# Side-chain swaps in a minibinder against arsenate reductase ArsC

The target was arsenate reductase ArsC from Gammaproteobacteria.

Target sequence: MKILFICTHNACRSILSEAIARQLGRGRIQVASAGSNPATQVHPLTLAYLRDRGYRTDGLHCKSIDALGSFGPQAVVTVCDQAAQEPCPVWLRTALKVHWGLPDPSRQAGSDQDRAECFARVIATIEQRIARLLEQPFETMDAEQLTCLLGDAGGQG

Starting binder sequence: SESFREWLIKEIKRKLIETIEEFEEYIRDYERYMKNPKNKNKKVKRELKEDYPENVKQYKEAIKELIELLKLLA

Co-folded model of the target and the binder:
Amino acid sequence: MKILFICTHNACRSILSEAIARQLGRGRIQVASAGSNPATQVHPLTLAYLRDRGYRTDGLHCKSIDALGSFGPQAVVTVCDQAAQEPCPVWLRTALKVHWGLPDPSRQAGSDQDRAECFARVIATIEQRIARLLEQPFETMDAEQLTCLLGDAGGQG
Amino acid sequence: SESFREWLIKEIKRKLIETIEEFEEYIRDYERYMKNPKNKNKKVKRELKEDYPENVKQYKEAIKELIELLKLLA
């Protein structure tokens, strides 16, 4: 299954989702991420906490949605509320659309420990969502079944 | 037209300000992570240093250049 993760800046939440999904879903999930207003670089803590959890970070970079015109996702997953409210480009109209909201751990107020704990919770949430998806034979599902599966995997069920 | 030029100058200024704020945020968060003794994974710290400018000075100089561009658009 081809999944495109979108947030506004493509520097934290969508990068976390891409890195985790590509590693846990290897062989079954193809994944990319993009932003509607991309940052110039991936946030340093995004890379730090992915690496600390054993995720590979090669090839992760900020990019616009338009840079992915040849990816052809079956599903577009927004991970921030702002991106969920933005119009989808025409070439993504036929993709299934799902919202898997996440708090922004790079903007977590408080101590360094508070921010580290927020990153850990966001990473764990992404891991649980991908694990729920991988428990199902999504390769044999039609569009309606996939939409239900993606909604269930992202929700608190 | 005049309204298009005004819009374009506003968009350029907005993007410059966003980039300055991004660089300031990234410098701050990078330095806090590297200086925190609770972050014990030396391989992660070494790799992070390789991904970002070796010298916070380079980001600070880029910020100064971006501020000078903002002044030219004033």
């Amino acid at each position: 299954m081809k999944i495109l993760f979108i947030c506004t800046h493509n520097a934290c939440r969508s990068i976390l989702s891409e890195a985790i999904a590509r590693q846990l879903g290897r062989g079954r999930i193809q994944v990319a991420s993009a932003g509607s207003n991309p940052a110039t670089q991936v946030h340093p803590l995004t890379l730090a906490y992915l690496r600390d959890r054993g995720y590979r970070t090669d090839g992760l970079h900020c990019k616009s949605i338009d840079a992915l015109g040849s990816f052809g996702p079956q599903a577009v997953v927004t991970v921030c509320d702002q991106a969920a409210q933005e119009p989808c480009p025409v070439w993504l109209r036929t993709a299934l659309k799902v919202h898997w909201g996440l708090p922004d751990p790079s903007r977590q107020a408080g101590s360094d420990q508070d921010r580290a704990e927020c990153f850990a919770r966001v990473i764990a949430t992404i891991e649980q969502r991908i694990a729920r998806l991988l428990e199902q034979p999504f390769e044999t599902m039609d569009a309606e079944q996939l939409t239900c599966l993606l909604g269930d995997a992202g929700g608190q069920g | 037209s005049e309204s298009f030029r005004e819009w374009l100058i506003k968009e350029i200024k907005r993007k410059l300000i966003e980039t300055i704020e991004e660089f300031e945020e990234y410098i701050r968060d990078y330095e806090r992570y590297m200086k925190n003794p609770k972050n014990k994974n030396k391989k992660v710290k070494r790799e992070l240093k390789e991904d970002y400018p070796e010298n916070v000075k380079q980001y600070k100089e880029a910020i100064k250049e971006l501020i000078e561009l903002l002044k030219l658009l004033a």

All structures and changes in binding described here were computed predictions, not laboratory measurements.

## Contacts along the target's loop and adjoining helix

With E47M+L48F+Y59K, the binder's predicted affinity fell sharply below that of the starting design, which remained the parent. In the parent's second helix, Glu47 formed a salt bridge with target Arg51, Leu48 rested against target Pro44, and Tyr59 hydrogen-bonded to target Gln41. The variant could not be placed reliably on the target, and the loss could not be traced to any one swap.

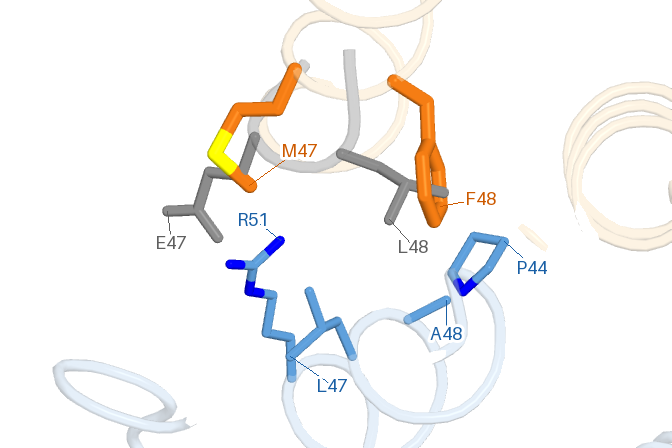
E47M and L48F overlaid on the parent's pose, with old side chains in gray, new ones in orange, and target Pro44, Leu47, Ala48 and Arg51 in blue. Each close-up shows one of several predicted models, with close polar atoms joined by dashes; the description keeps to bonds found in a majority of the models.

Once R14Q+E22D+N36Q was introduced, the binder was predicted to bind far more loosely. Binder Arg14 had no stable contact and binder Asn36 only grazed target Asp112, whereas binder Glu22 hydrogen-bonded to the backbone of target Thr40 and Gln41. Aspartate is one methylene shorter and may have struggled to reach that loop, although no dependable pose emerged and the swap was not isolated.

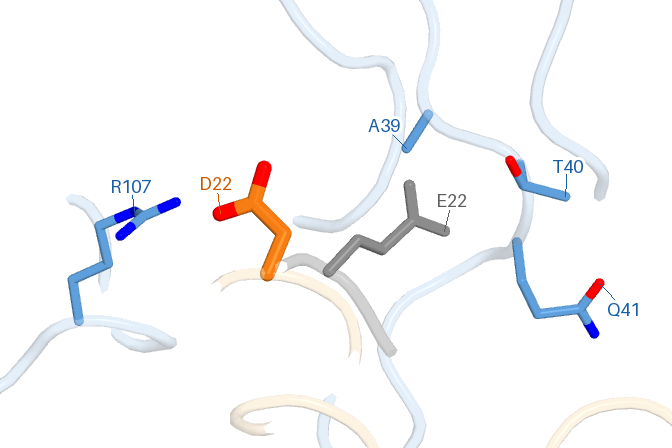
E22D beside target Ala39, Thr40, Gln41 and Arg107.

The modelled complex bearing Y33F was much looser than the parent's. Binder Tyr33 had lain against target Leu45, Ala48 and Tyr49. Phenylalanine keeps the ring and lacks only the hydroxyl, yet the variant found no well-defined position. The parent's contacts did not explain so large a loss.

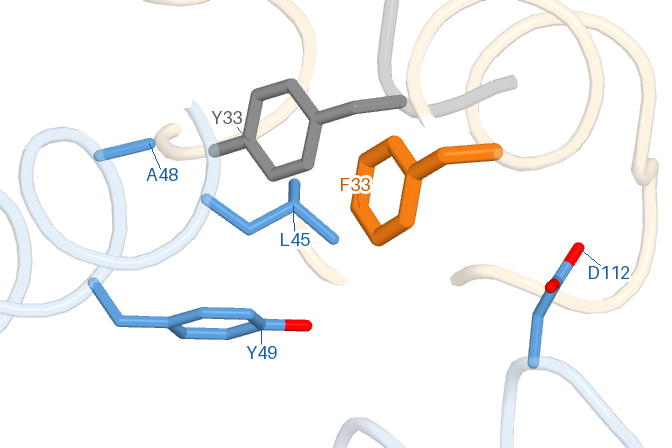
Y33F beside target Leu45, Ala48, Tyr49 and Asp112.

V44T+Y59F+A62E made the design a tighter binder in the prediction, and it became the parent. Binder Thr44 kept valine's packing against target Ala48, Arg51 and Asp52 and added hydrogen bonds to the side chain and backbone of Asp52. Binder Phe59 gave up the hydrogen bond to target Gln41 but lay against both Thr40 and Gln41, while binder Glu62 brushed target Thr40. Elsewhere, binder Lys15 gained a hydrogen bond to the backbone of target Pro38, and binder Glu22, Glu25 and Tyr26 lost hydrogen bonds. Threonine's hydroxyl on a valine-sized frame plausibly suited its partly polar site, but the swaps were not separated.

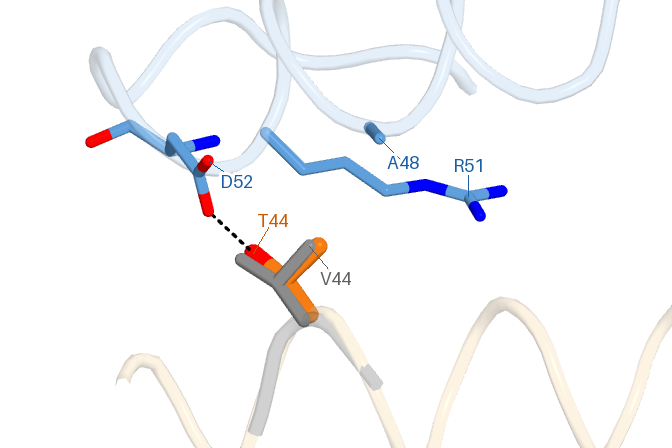
V44T beside target Ala48, Arg51 and Asp52.

Predicted engagement of the target by the E22D+D51A variant waned markedly. The swaps shortened binder Glu22, which held the backbone of target Thr40 and Gln41, and removed the carboxylate through which binder Asp51 paired with target Arg51. With no trustworthy pose for the variant, either change could have been responsible.

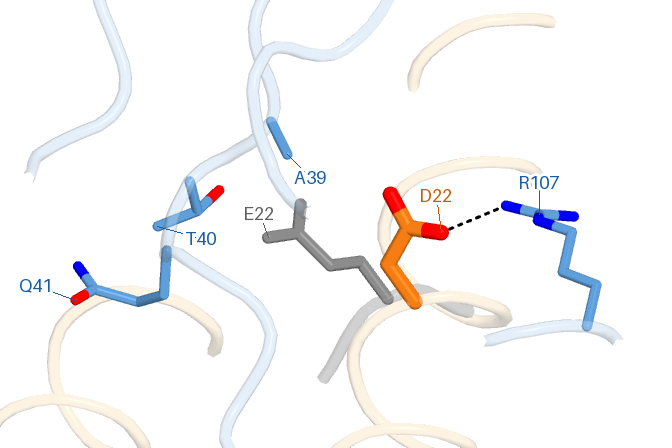
E22D with target Ala39, Thr40, Gln41 and Arg107.

When the binder carried E22H+T44L+N55H, its computed affinity dropped steeply. Histidine replaced the binder Glu22 carboxylate at the target loop, leucine could not supply binder Thr44's hydrogen bonds to target Asp52, and a bulkier ring replaced binder Asn55 beside target Gln41. Each was a plausible cost, but the variant's placement was too uncertain to distinguish them.

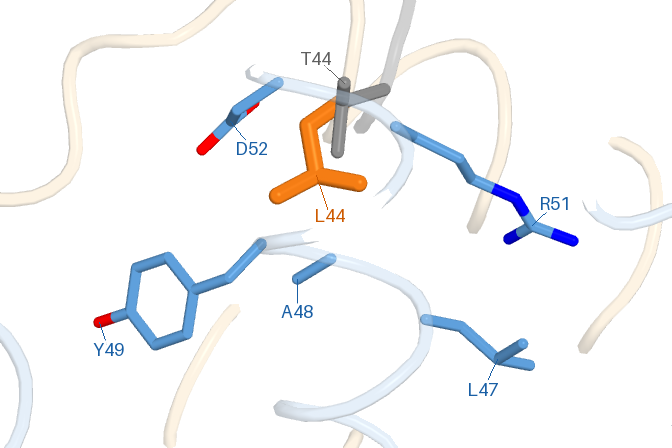
T44L overlaid on the parent's pose, with target Leu47, Ala48, Tyr49, Arg51 and Asp52.

With E25I+Y33F in place, the binder was predicted to bind more tightly, and this variant became the parent. Binder Glu25 had contacted target His43 and formed a salt bridge with target Arg107, whereas Ile25 only skimmed His43. Binder Phe33 stayed against target Leu45, Ala48 and Tyr49 but lacked the hydrogen bond to target Asp52 that Tyr33 made in the outgoing parent. These lost contacts did not explain the gain. Y33F alone had been strongly unfavorable in the starting design, so its effect appeared to depend on Ile25, the previously adopted swaps, or both.

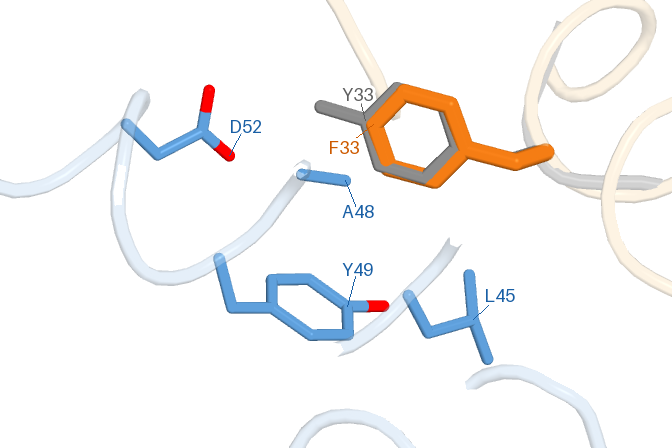
Y33F beside target Leu45, Ala48, Tyr49 and Asp52.

## Around target Gln41 and His43

The complex bearing N55A was computed to be tighter than the parent's, and the swap was carried forward. Binder Asn55 and its replacement both sat against target Gln41, with no other change in contacts. Alanine favors helices more than asparagine does and has no amide to desolvate, so the gain may have come from a steadier helix or an easier fit.

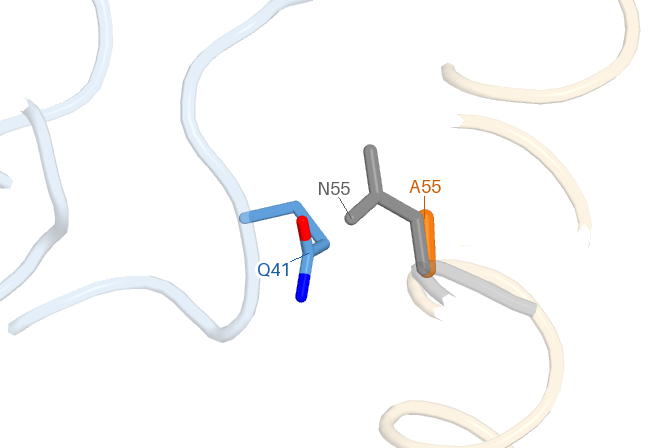
N55A beside target Gln41.

E22D+F59D was predicted to make the design a looser binder than the parent. Binder Asp22 made only glancing contact with target Ala39 and Thr40 and lost glutamate's hydrogen bonds to the loop backbone, consistent with insufficient reach. Binder Asp59 hydrogen-bonded to target Thr40 and Gln41 but lost phenylalanine's packing against Thr40, and the backbone of binder Ala55 gained a hydrogen bond to Gln41. The new polar contacts apparently did not offset the combined losses.

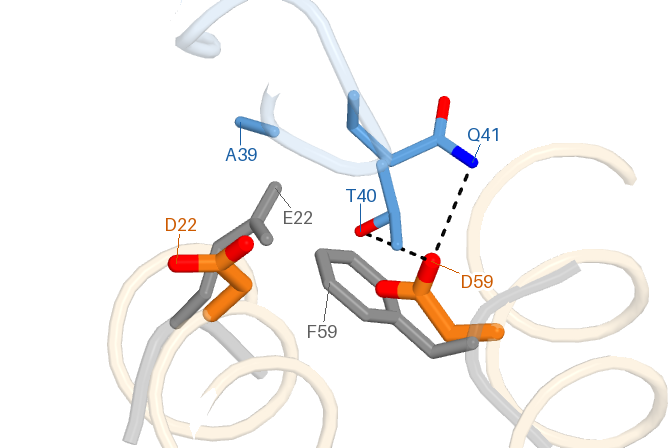
E22D and F59D beside target Ala39, Thr40 and Gln41.

Modelled engagement by the D29H variant weakened greatly. Binder Asp29 had both touched and hydrogen-bonded to target His43, and with histidine in its place no credible bound arrangement was found. The rigid imidazole ring may have been unable to fit beside His43 while preserving that hydrogen bond.

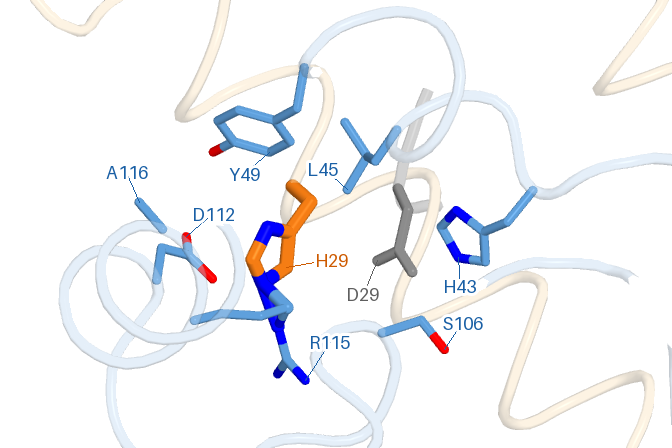
D29H among target His43, Leu45, Tyr49, Ser106, Asp112, Arg115 and Ala116.

With Q58R, the binder's expected affinity held about steady, and the parent was retained. Binder Gln58 had hydrogen-bonded to target Gln41, whereas Arg58 simply leaned against it. Elsewhere, target Arg115 gained a salt bridge with binder Asp29 but also came near the like charge of binder Arg28. These changes may have balanced, or each may have mattered little.

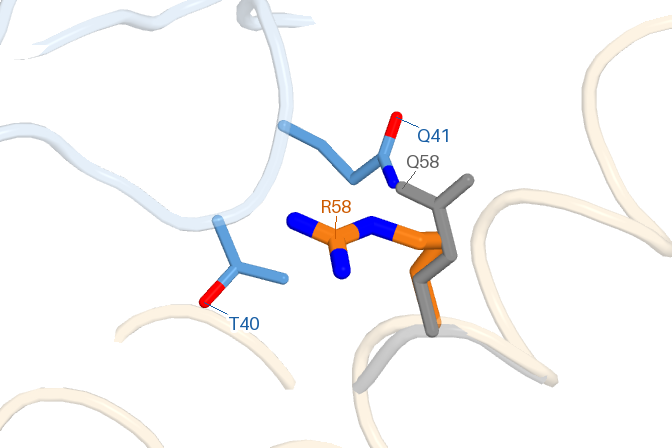
Q58R beside target Thr40 and Gln41.

## The target's charged side chains and the neighboring loop

Once E47L was introduced, the binder was predicted to bind much as before, and the swap was not adopted. Binder Leu47 lost glutamate's salt bridge with target Arg51 but still packed against that side chain. This suggested that the charge pair added little net benefit, as is common for salt bridges that compete with water.

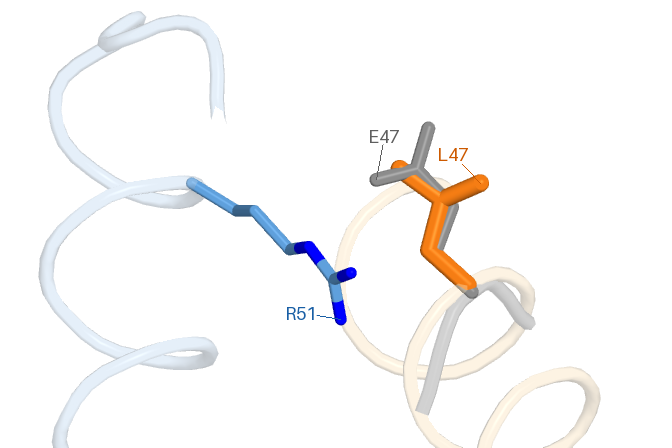
E47L beside target Arg51.

The predicted complex bearing Y26M+R32L was far looser than the parent's. Binder Tyr26 had rested against target Gln41 and Pro44, and binder Arg32 had formed a salt bridge with target Asp112. Aromatic rings pack well against proline, a fit that flexible methionine may not have reproduced, and leucine cannot pair with a carboxylate. The variant had no reliable pose, and the two effects remained unresolved.

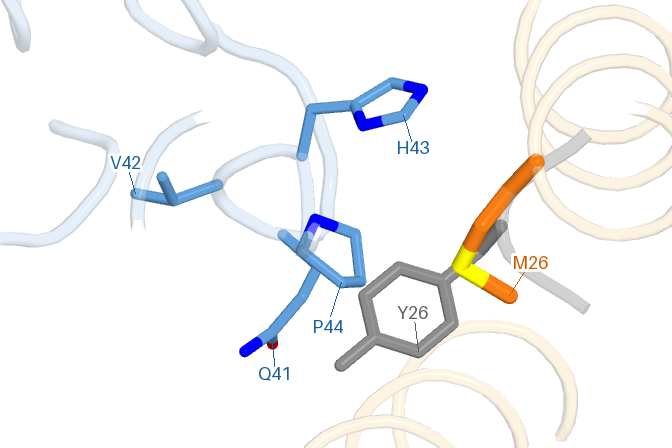
Y26M beside target Gln41, Val42, His43 and Pro44.

D29R+Y30T+F33Y left the modelled binding neither appreciably tighter nor looser, so the parent stood. Binder Arg29 kept the hydrogen bond to target His43, added one to the backbone of target Ser106, and lay against target Leu45 and Arg115 despite the latter's like charge. Binder Thr30 scarcely reached target Pro44, where tyrosine had packed, and binder Tyr33 regained its hydrogen bond to target Asp52. Gains and losses may have cancelled. In this combination, binder position 29 did not need a negative charge, and flexible arginine may have adapted where histidine could not.

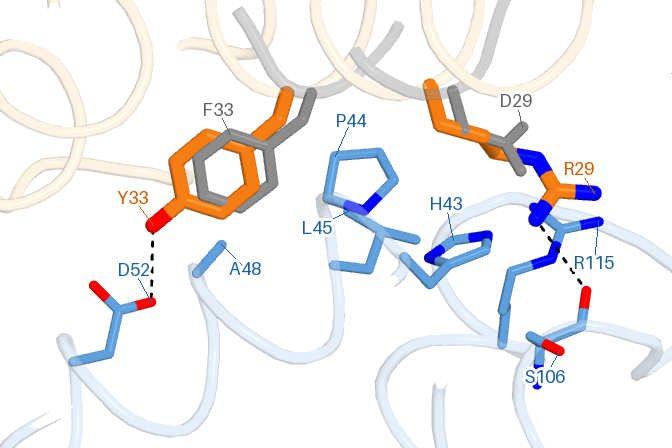
D29R and F33Y with target His43, Pro44, Leu45, Ala48, Asp52, Ser106 and Arg115.

Computed engagement by the K15Y+R32K+Q58I variant declined severely. In the parent, binder Lys15 hydrogen-bonded to target Asn37 and the Pro38 backbone, binder Arg32 paired with target Asp112, and binder Gln58 hydrogen-bonded to target Gln41. Lysine keeps arginine's charge with less reach, while the other swaps removed an amine and an amide. The variant could not be positioned with confidence, and no single swap could be blamed.

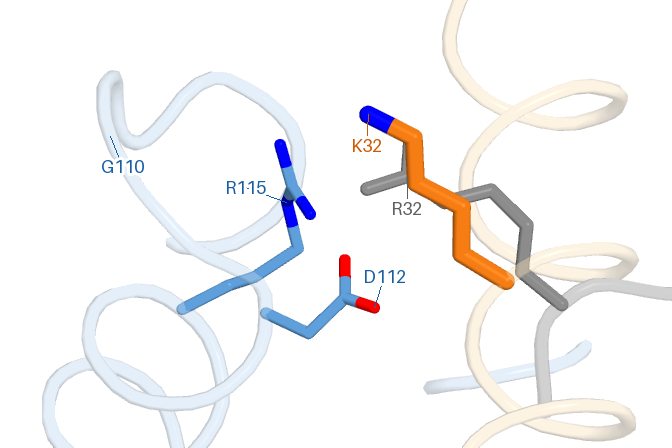
R32K beside target Gly110, Asp112 and Arg115.

When the binder carried A55R, its predicted affinity fell far below the parent's. Binder Arg55 kept alanine's contact with target Gln41 and added a hydrogen bond, but brought positive charge near target Arg51. Elsewhere, binder Asn41 gained a hydrogen bond to target Asp52, while binder Lys15 lost its bond to target Asn37 and binder Thr44 lost its bond to the Asp52 backbone. Repulsion and bulk may have shifted the interface, in keeping with alanine's earlier advantage over asparagine.

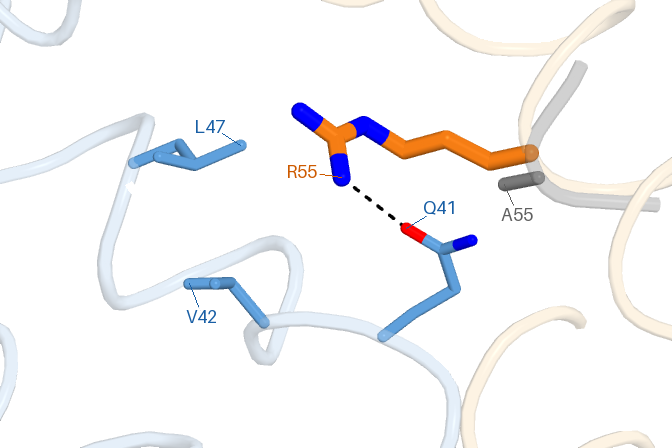
A55R beside target Gln41, Val42 and Leu47.

## The interface as a whole

The best design was the parent established by N55A, carrying E25I+Y33F+V44T+N55A+Y59F+A62E relative to the start. It was predicted to bind far more tightly than the starting design, and its interface was modelled with confidence.

Best binder sequence: SESFREWLIKEIKRKLIETIEEFEIYIRDYERFMKNPKNKNKKTKRELKEDYPEAVKQFKEEIKELIELLKLLA

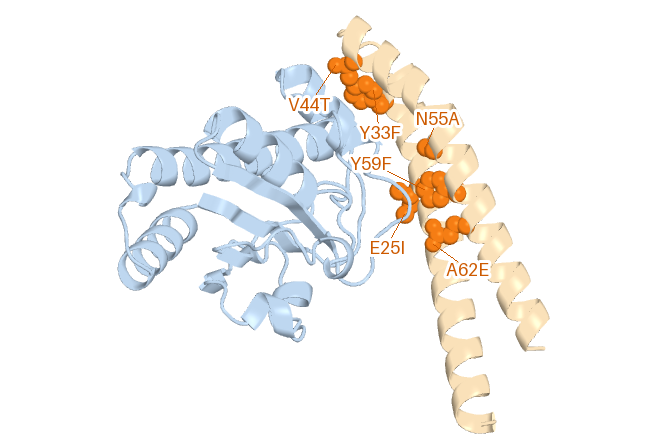
The whole final complex, with the target in pale blue, the binder in pale orange, and side chains that differ from the start as orange spheres.

On the binder's first helix, the predictions favored Glu22, which was long enough to reach the backbone of target Thr40 and Gln41, and a residue at position 29 able to hydrogen-bond to target His43. Aromatic rings at binder positions 26, 30 and 33 covered target Pro44, Leu45, Ala48 and Tyr49, although the choice of tyrosine or phenylalanine at 33 depended on context. Binder Lys15 and Arg32 supplied flanking polar contacts whose individual worth was not tested.

On the second helix, the clearest preference was for a small side chain at binder position 55, against target Gln41. Binder Thr44, hydrogen-bonded to target Asp52, was favored as a set with binder Phe59 and Glu62 beside target Thr40. Binder positions 47 and 58 tolerated leucine and arginine, respectively.

The predictions argued against histidine at binder position 29 and arginine at 55. They also disfavored every variant that replaced binder Glu22 or Tyr26, though always alongside other swaps. Overall, they favored side chains whose length and shape fitted the target's loop and helix over those that merely added hydrogen bonds.